Side-chain replacements in a nanobody against a winged helix-turn-helix regulator

The target is a winged helix-turn-helix transcriptional regulator from Micromonosporaceae.

Target sequence: MSNVIKSVVNIIKLRWSVDILRALAKEPLRYTDLQLVITVSTGRTVYNRSFTEALRRLEDGRLIEHHIGPEGTAFYGLTQVGAELISLLDGLERWGARHPALC

Starting nanobody, numbered sequentially along the chain: QVQLQESGGGLVQAGGSLRLSCAASGNLSNVIFFGWYRQAPGKERELVAGIIGGGGEYYADSVKGRFTISRDNAKNTVYLQMNSLKPEDTAVYYCAVFMTNQDDDDDMVLYWGQGTQVTVSS

In silico complex, binder last:
């Protein structure tokens, strides 16, 4: 397995990582709004510690970043690399849907 | 401590309507979501509709235009009006209240009802 594939797998296998990327693909969000969206969409408790670790790892991997909005409000957004990655993951999901025996 | 009481489930023919109610009681400070999930046999529990703490409404794509969420703040009750029901809407519907826990690093606490069966026959 190449270094880039290993790096991506190590990031996205963390709890909440894909959920974070999907939520941010729709719009940039503040920490508490992002946490709420994920909690509501999954119906599962999103503990601050694991959520903050997932955000940190996505930032370290340059898949997300902090942005300053028009009124100075800080929020998370996808980087260009993060947006490309979620597009690839969507493609993988579409491929998996055509091959249900793999699931 | 929060208690949820659901009502309004039942059997209905396709194209029909049902209205679910969920009354919440107990200490309801810091509610951030109040709404409905459903779980069909062999499937994962999925979000249906709800009200976010600031008053915004959320709907799953599969129910938009057919289901309407509403609330009565005086009674701490949410209602799910389900119109144009389809057999694929058959599931146990669960009421949920999500709150922040100020004593535990603001982690969220999730409360669930016992569920009410909705069966849509073709």
């Amino acid at each position: 397995m190449s270094n880039v594939i290993k790096s991506v797998v190590n990031i996205i296998k963390l709890r909440w990582s894909v959920d974070i990327l999907r939520a941010l693909a729709k719009e940039p969000l503040r920490y508490t709004d992002l946490q709420l969206v994920i909690t509501v969409s999954t119906g599962r408790t999103v503990y601050n510690r694991s959520f903050t670790e997932a955000l940190r790892r996505l930032e370290d991997g340059r898949l997300i970043e902090h942005h300053i909005g028009p009124e100075g409000t800080a929020f998370y957004g996808l980087t260009q690399v993060g947006a490309e990655l979620i597009s690839l993951l969507d493609g993988l999901e579409r491929w998996g849907a055509r091959h249900p025996a793999l699931c | 401590q929060v208690q949820l009481q659901e009502s309004g489930g039942g059997l209905v023919q396709a194209g029909g309507s049902l209205r679910l109610s969920c009354a919440a009681s107990g200490n309801l400070s810091n509610v951030i979501f109040f709404g409905w999930y459903r779980q069909a046999p062999g499937k994962e529990r999925e979000l249906v509709a709800g009200i976010i703490g600031g008053g915004g409404e959320y709907y799953a794509d599969s129910v938009k235009g057919r289901f309407t969420i509403s609330r009565d703040n005086a009674k701490n009750t949410v209602y799910l009006q389900m119109n144009s029901l389809k057999p694929e809407d058959t599931a146990v519907y669960y009421c949920a209240v999500f709150m922040t826990n100020q004593d535990d690093d603001d982690d969220m606490v999730l409360y669930w009802g016992q569920g009410t069966q909705v069966t849509v026959s073709s």

All structures and binding changes are computed from predicted interfaces, and none is measured.

1. The Phe98Lys variant has impaired predicted binding relative to the starting design, the initial reference. In the binder's CDR3, Phe98 packs against the target's helical Thr39 and Val40, whereas the lysine variant cannot be placed reliably. A charged side chain probably suits this largely nonpolar patch poorly.

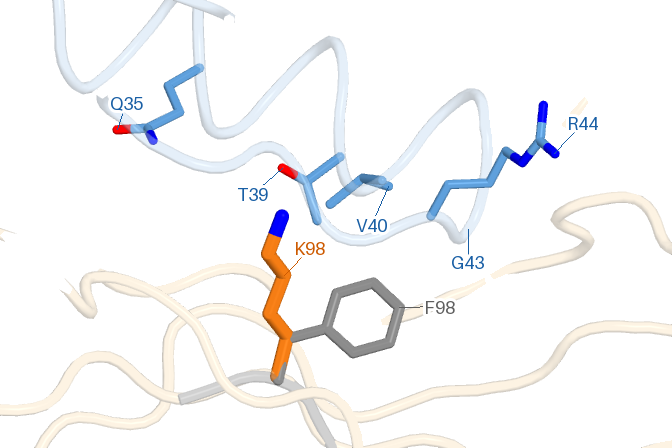
Phe98Lys, overlaid on the earlier design's pose near Thr39 and Val40, with the old side chain gray, the new one orange and target residues blue. The close-ups each come from a single predicted structure, whose polar contacts are dashed; the text goes by what most predictions agree on, which may be fewer bonds.

2. With Phe98Val in place, the binder is predicted to bind better, and this candidate becomes the reference. Valine keeps the target's Thr39 and exchanges Val40 for Leu36. The binder's Asp106 backbone gains a hydrogen bond to target Gln35, while its Met108 reaches target Thr32 and pairs backbone to backbone with target Val46. A smaller hydrophobic residue may let CDR3 settle closer.

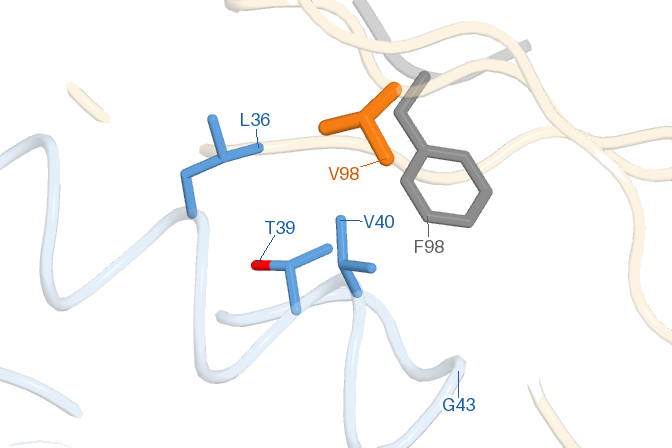
Phe98Val beside target Leu36, Thr39 and Val40.

3. Carrying Ile32Glu and Tyr58Leu, the binder outperforms the reference in predicted binding, and both replacements are retained. Glu32 in CDR1 lies against the target's Leu36, as isoleucine does. In CDR2, Leu58 grazes target Val40, where tyrosine has no stable contact, and the binder's Met108 leaves target Thr32. These small shifts neither explain the gain nor assign it to one replacement.

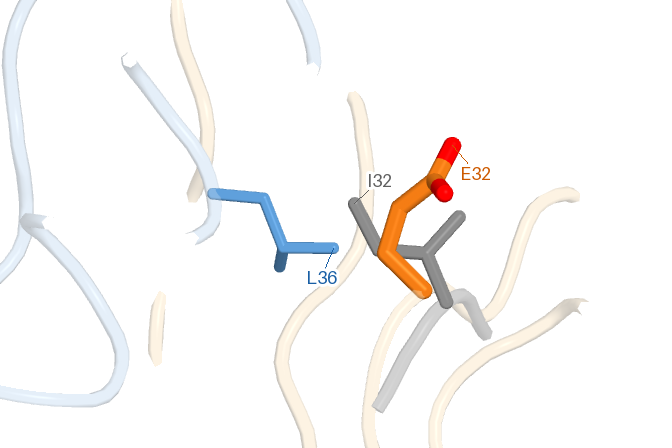
Ile32Glu beside target Leu36.

4. For predicted binding, Phe33Ile with Leu110Gln is strongly detrimental. In the reference, Phe33 of CDR1 rests on the target's Val40, while Leu110 of CDR3 packs against target Thr39 and Gly43 and hydrogen-bonds through its backbone to Thr45. The candidate has no dependable binding pose. Losing the aromatic ring, introducing a polar amide, or both could be responsible.

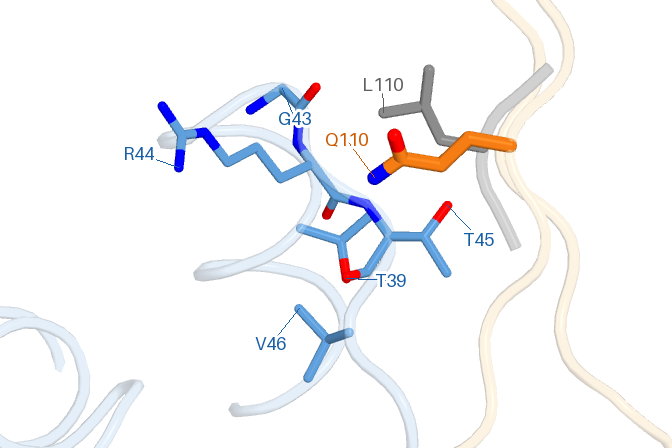
Leu110Gln, overlaid on the earlier design's pose near target Thr39, Gly43 and Thr45.

5. The variant combining Glu32Asp, Phe33Pro, Asp107Ala and Val109Asp has impaired predicted binding. The shorter Asp32 only brushes the target's Leu36, although Pro33 contacts both Leu36 and Val40. Ala107 stays against target Tyr47 but cannot make aspartate's hydrogen bond to the Asn48 backbone. Asp109 packs against and hydrogen-bonds to target Thr45, which valine hardly reaches. Elsewhere, binder Leu58 settles onto target Val40, but binder Leu110 loses its bond to Thr45 and Trp112 leaves target Gly43. The losses apparently outweigh the gains, though no single replacement can be blamed.

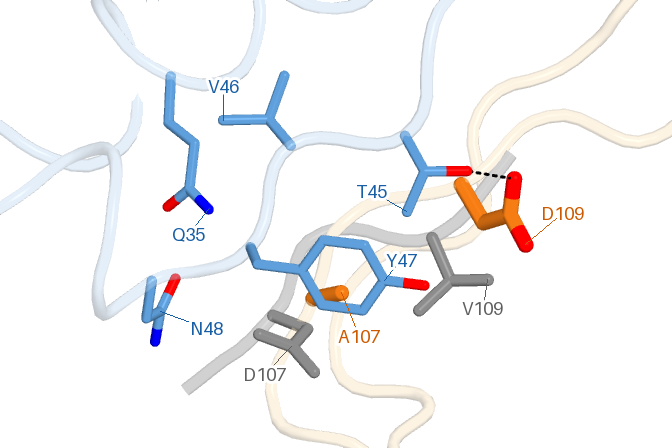
Asp107Ala and Val109Asp near target Thr45, Tyr47 and Asn48.

6. With Phe33Trp, the binder is expected to bind less well. Tryptophan packs against the target's Val40 just as phenylalanine does, and binder Met108 even regains target Thr32. The contacts do not account for the decline, although the larger ring may fit less comfortably.

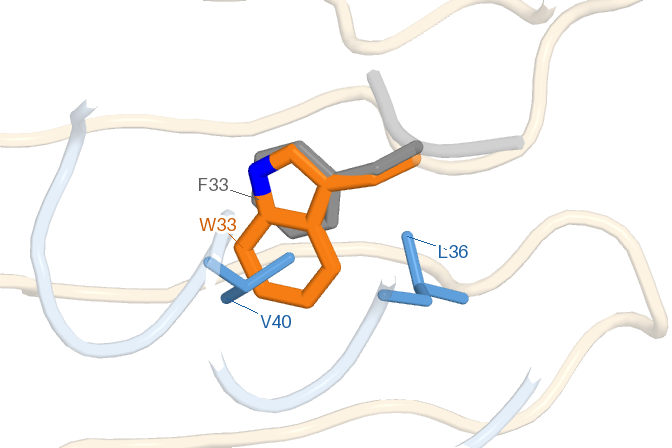
Phe33Trp beside target Leu36 and Val40.

7. The candidate bearing Met108Glu and Leu110Gln falls far short of the reference in predicted binding. Its Met108 counterpart in the reference lies against the target's Gln35 and Leu36 and pairs with the Val46 backbone, while Leu110 covers target Thr39 and Gly43. With both made polar, no reliable pose emerges, plausibly because CDR3 loses its hydrophobic face. Leu110Gln also occurs in candidate 4, so the cost of Glu108 itself is unresolved.

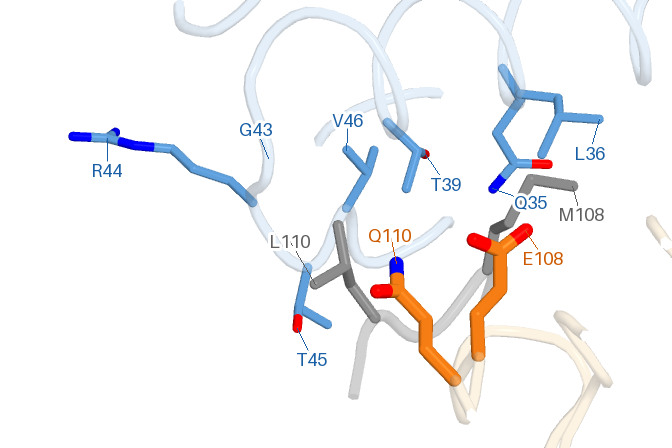
Met108Glu and Leu110Gln near target Gln35, Leu36, Thr39 and Gly43.

8. Val109Thr with Leu110Ser is predicted to be highly detrimental, and the complex cannot be modelled with confidence. The binder's Val109 only skims target Thr45, whereas Leu110 packs at the junction of the target's helix and loop. Removing leucine's nonpolar surface is therefore the likelier cause, although the replacements are not separated.

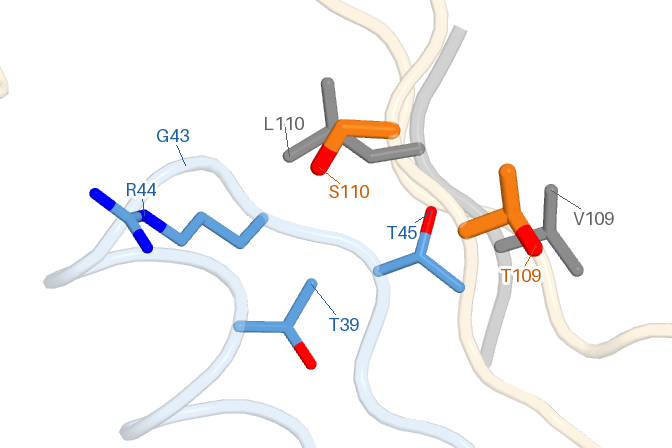
Leu110Ser and Val109Thr near target Thr39, Gly43 and Thr45.

9. Predicted binding is essentially unchanged in the Leu58Lys and Asp107Phe variant, so the reference stands. Lys58 gives up a marginal contact with the target's Val40. Phe107 spreads over target Thr45 and Tyr47 but lacks the hydrogen bond to Asn48, and the backbone bonds from binder Met108 to Val46 and Leu110 to Thr45 disappear. Added aromatic packing may offset the lost polar contacts.

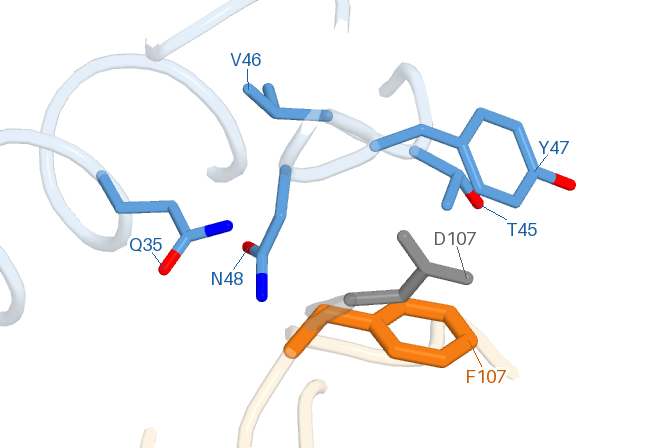
Asp107Phe near target Thr45, Tyr47 and Asn48.

10. With Leu110Tyr alone, the binder is expected to bind far worse. Leucine's contacts with target Thr39, Gly43 and Thr45 give way to an uncertain pose. This isolates binder position 110 as sensitive and suggests that the site cannot accommodate a large, hydroxyl-bearing ring.

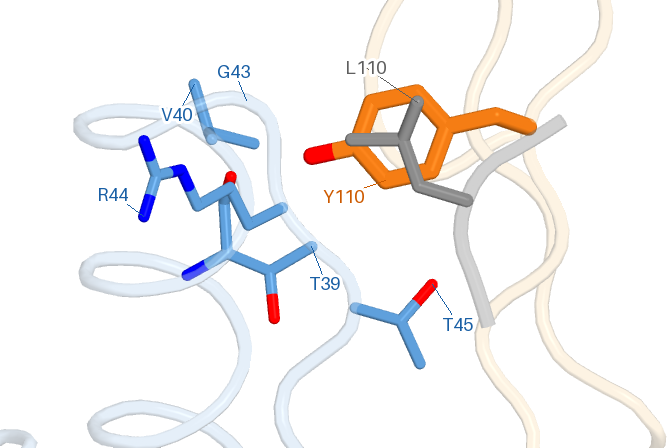
Leu110Tyr near target Thr39, Gly43 and Thr45.

11. Carrying Ile52Phe, Gly53Ser, Asp105Asn and Asp106Gly, the binder surpasses the reference in predicted binding and takes its place. In CDR2, Phe52 reaches the target's Leu36 and Val40, which isoleucine does not steadily contact, while position 53 stays off the interface. Asn105 newly brushes target Asn48, and Gly106 exchanges aspartate's packing on Asn48 for a backbone hydrogen bond to target Gln35. Binder Leu110 loses its bond to Thr45. Better coverage of the hydrophobic helix face is an attractive explanation, but a more flexible, less acidic CDR3 could also contribute.

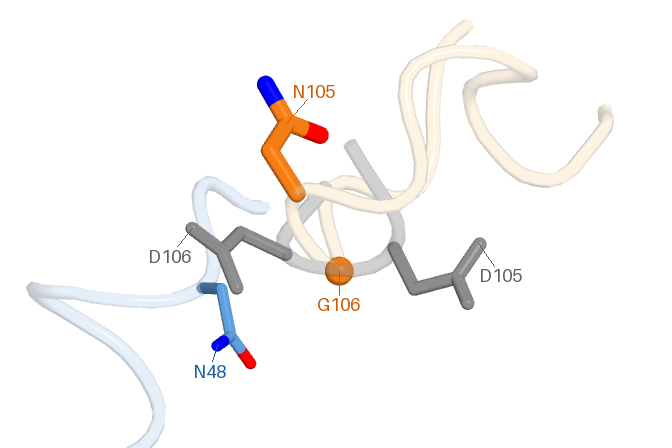
Asp106Gly and Asp105Asn near target Asn48.

12. For predicted binding, Asn30Gly with Glu57Leu is neutral, and neither is kept. These binder positions, in CDR1 and CDR2 respectively, make no persistent target contact before or after replacement, which probably explains their tolerance.

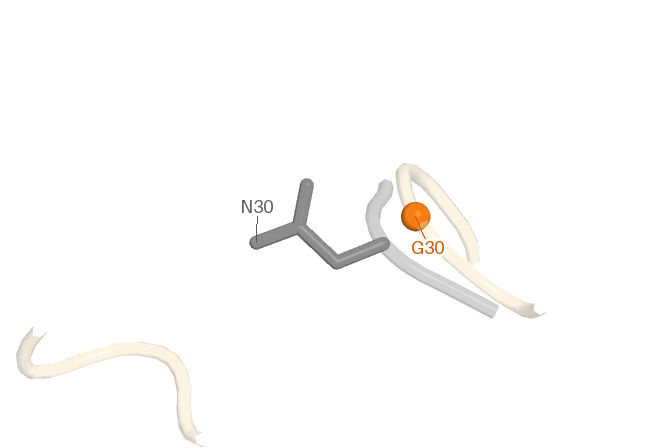
Asn30Gly, with no target residue close enough to draw.

13. The Glu57Leu variant is likewise about unchanged in predicted binding and is not adopted. Neither side chain engages the target. Together with candidate 12, this suggests that Asn30Gly also has little effect.

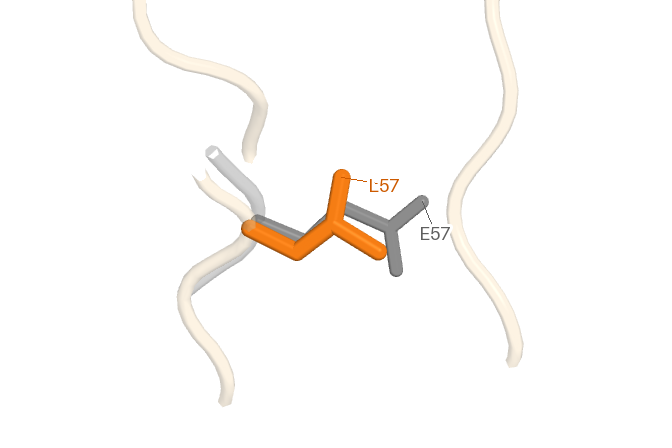
Glu57Leu, with no target residue within drawing range.

14. With Phe52Tyr, Asp107Glu, Val109Ile and Leu110Arg, the binder is predicted to bind much worse. Tyr52 preserves the packing on target Leu36 and Val40. Glu107 keeps target Tyr47 but loses the bond to Asn48, and Ile109 leaves target Thr45. Where leucine simply packs, Arg110 also hydrogen-bonds to Thr45 and to the backbone of target Gly43 and Arg44. Binder Gln102 gains a bond to target Gln35, but framework Leu47 leaves target Val40 and Met108 loses its pairing with target Val46. The long, charged arginine may displace its neighbours, although its effect is not isolated. New hydrogen bonds evidently do not guarantee a better prediction.

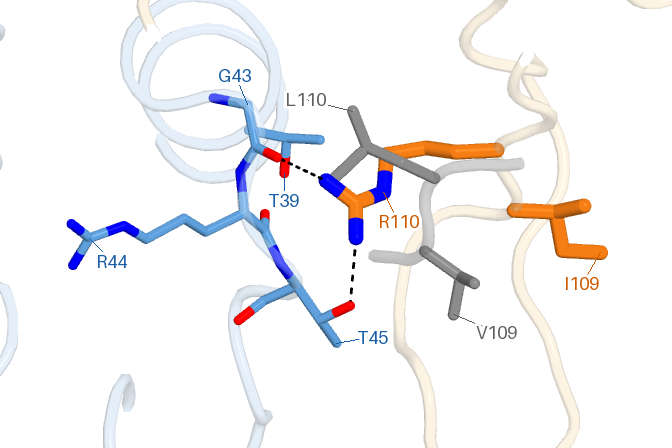
Leu110Arg and Val109Ile near target Thr39, Gly43, Arg44 and Thr45.

15. The candidate with Phe52Leu, Val98Leu, Asn105Ile and Gly106Asp greatly underperforms the reference in predicted binding. Leu52 loses the target's Val40 and scarcely meets Leu36, while Leu98 retains only Thr39. Ile105 leaves target Asn48, though Asp106 keeps the backbone bond to Gln35. Binder Asp107 also loses target Tyr47, and Met108 loses target Thr39 and Val46. Packing appears to loosen across both helix and loop, with no single cause identifiable.

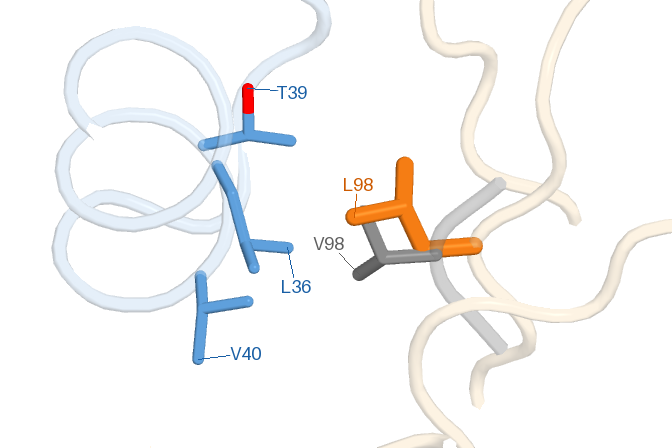
Val98Leu beside target Leu36, Thr39 and Val40.

16. For predicted binding, Leu110Val is beneficial, and it is retained. Leucine contacts the target's Thr39, Gly43 and Arg44, whereas valine packs only against Arg44 and restores the backbone hydrogen bond to Thr45. Its compact, β-branched side chain may favor an extended backbone alongside the target loop. The bond alone is an incomplete explanation, since candidate 11 improves while losing it.

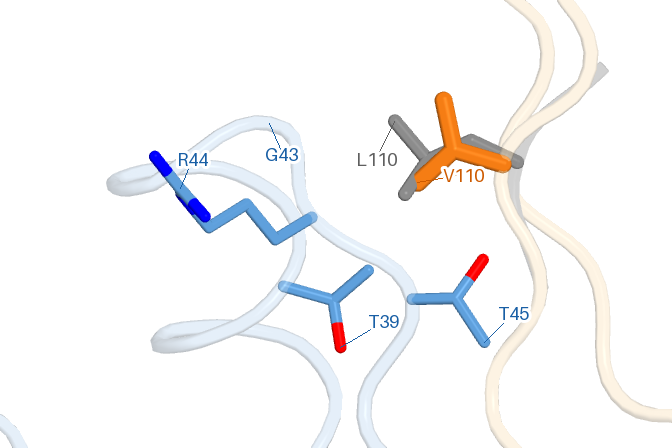
Leu110Val near target Thr39, Gly43, Arg44 and Thr45.

Candidate 16 is the best design overall, with a confidently modelled interface and far better predicted binding than the start. It carries Ile32Glu, Ile52Phe, Gly53Ser, Tyr58Leu, Phe98Val, Asp105Asn, Asp106Gly and Leu110Val.

Final sequence: QVQLQESGGGLVQAGGSLRLSCAASGNLSNVEFFGWYRQAPGKERELVAGIFSGGGELYADSVKGRFTISRDNAKNTVYLQMNSLKPEDTAVYYCAVVMTNQDDNGDMVVYWGQGTQVTVSS

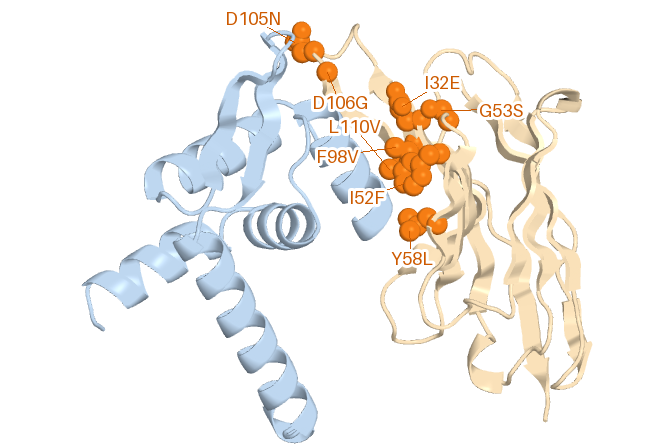
The final complex, with the target pale blue, the binder pale orange and side chains differing from the start as orange spheres.

On the target's helix, the predictions favor closely fitted hydrophobic cover of Leu36, Thr39 and Val40. The binder supplies this through Phe33, Phe52, a small Val98 and Met108, although Phe52 and Met108 are never varied alone. Along the target's Gly43 to Asn48 loop, the favored design places a compact, nonpolar Val110 and forms backbone hydrogen bonds from binder positions 105, 108 and 110. Binder position 107 packs against target Tyr47, with aspartate retained and phenylalanine apparently tolerated. Framework Tyr37, Leu47 and Trp112 contact target Val40 and Gly43 but remain untested, while binder positions 30 and 57 appear permissive. The predictions disfavor lysine at binder position 98, tryptophan at 33 and tyrosine at 110, along with every tested combination that puts a polar or charged side chain at 110.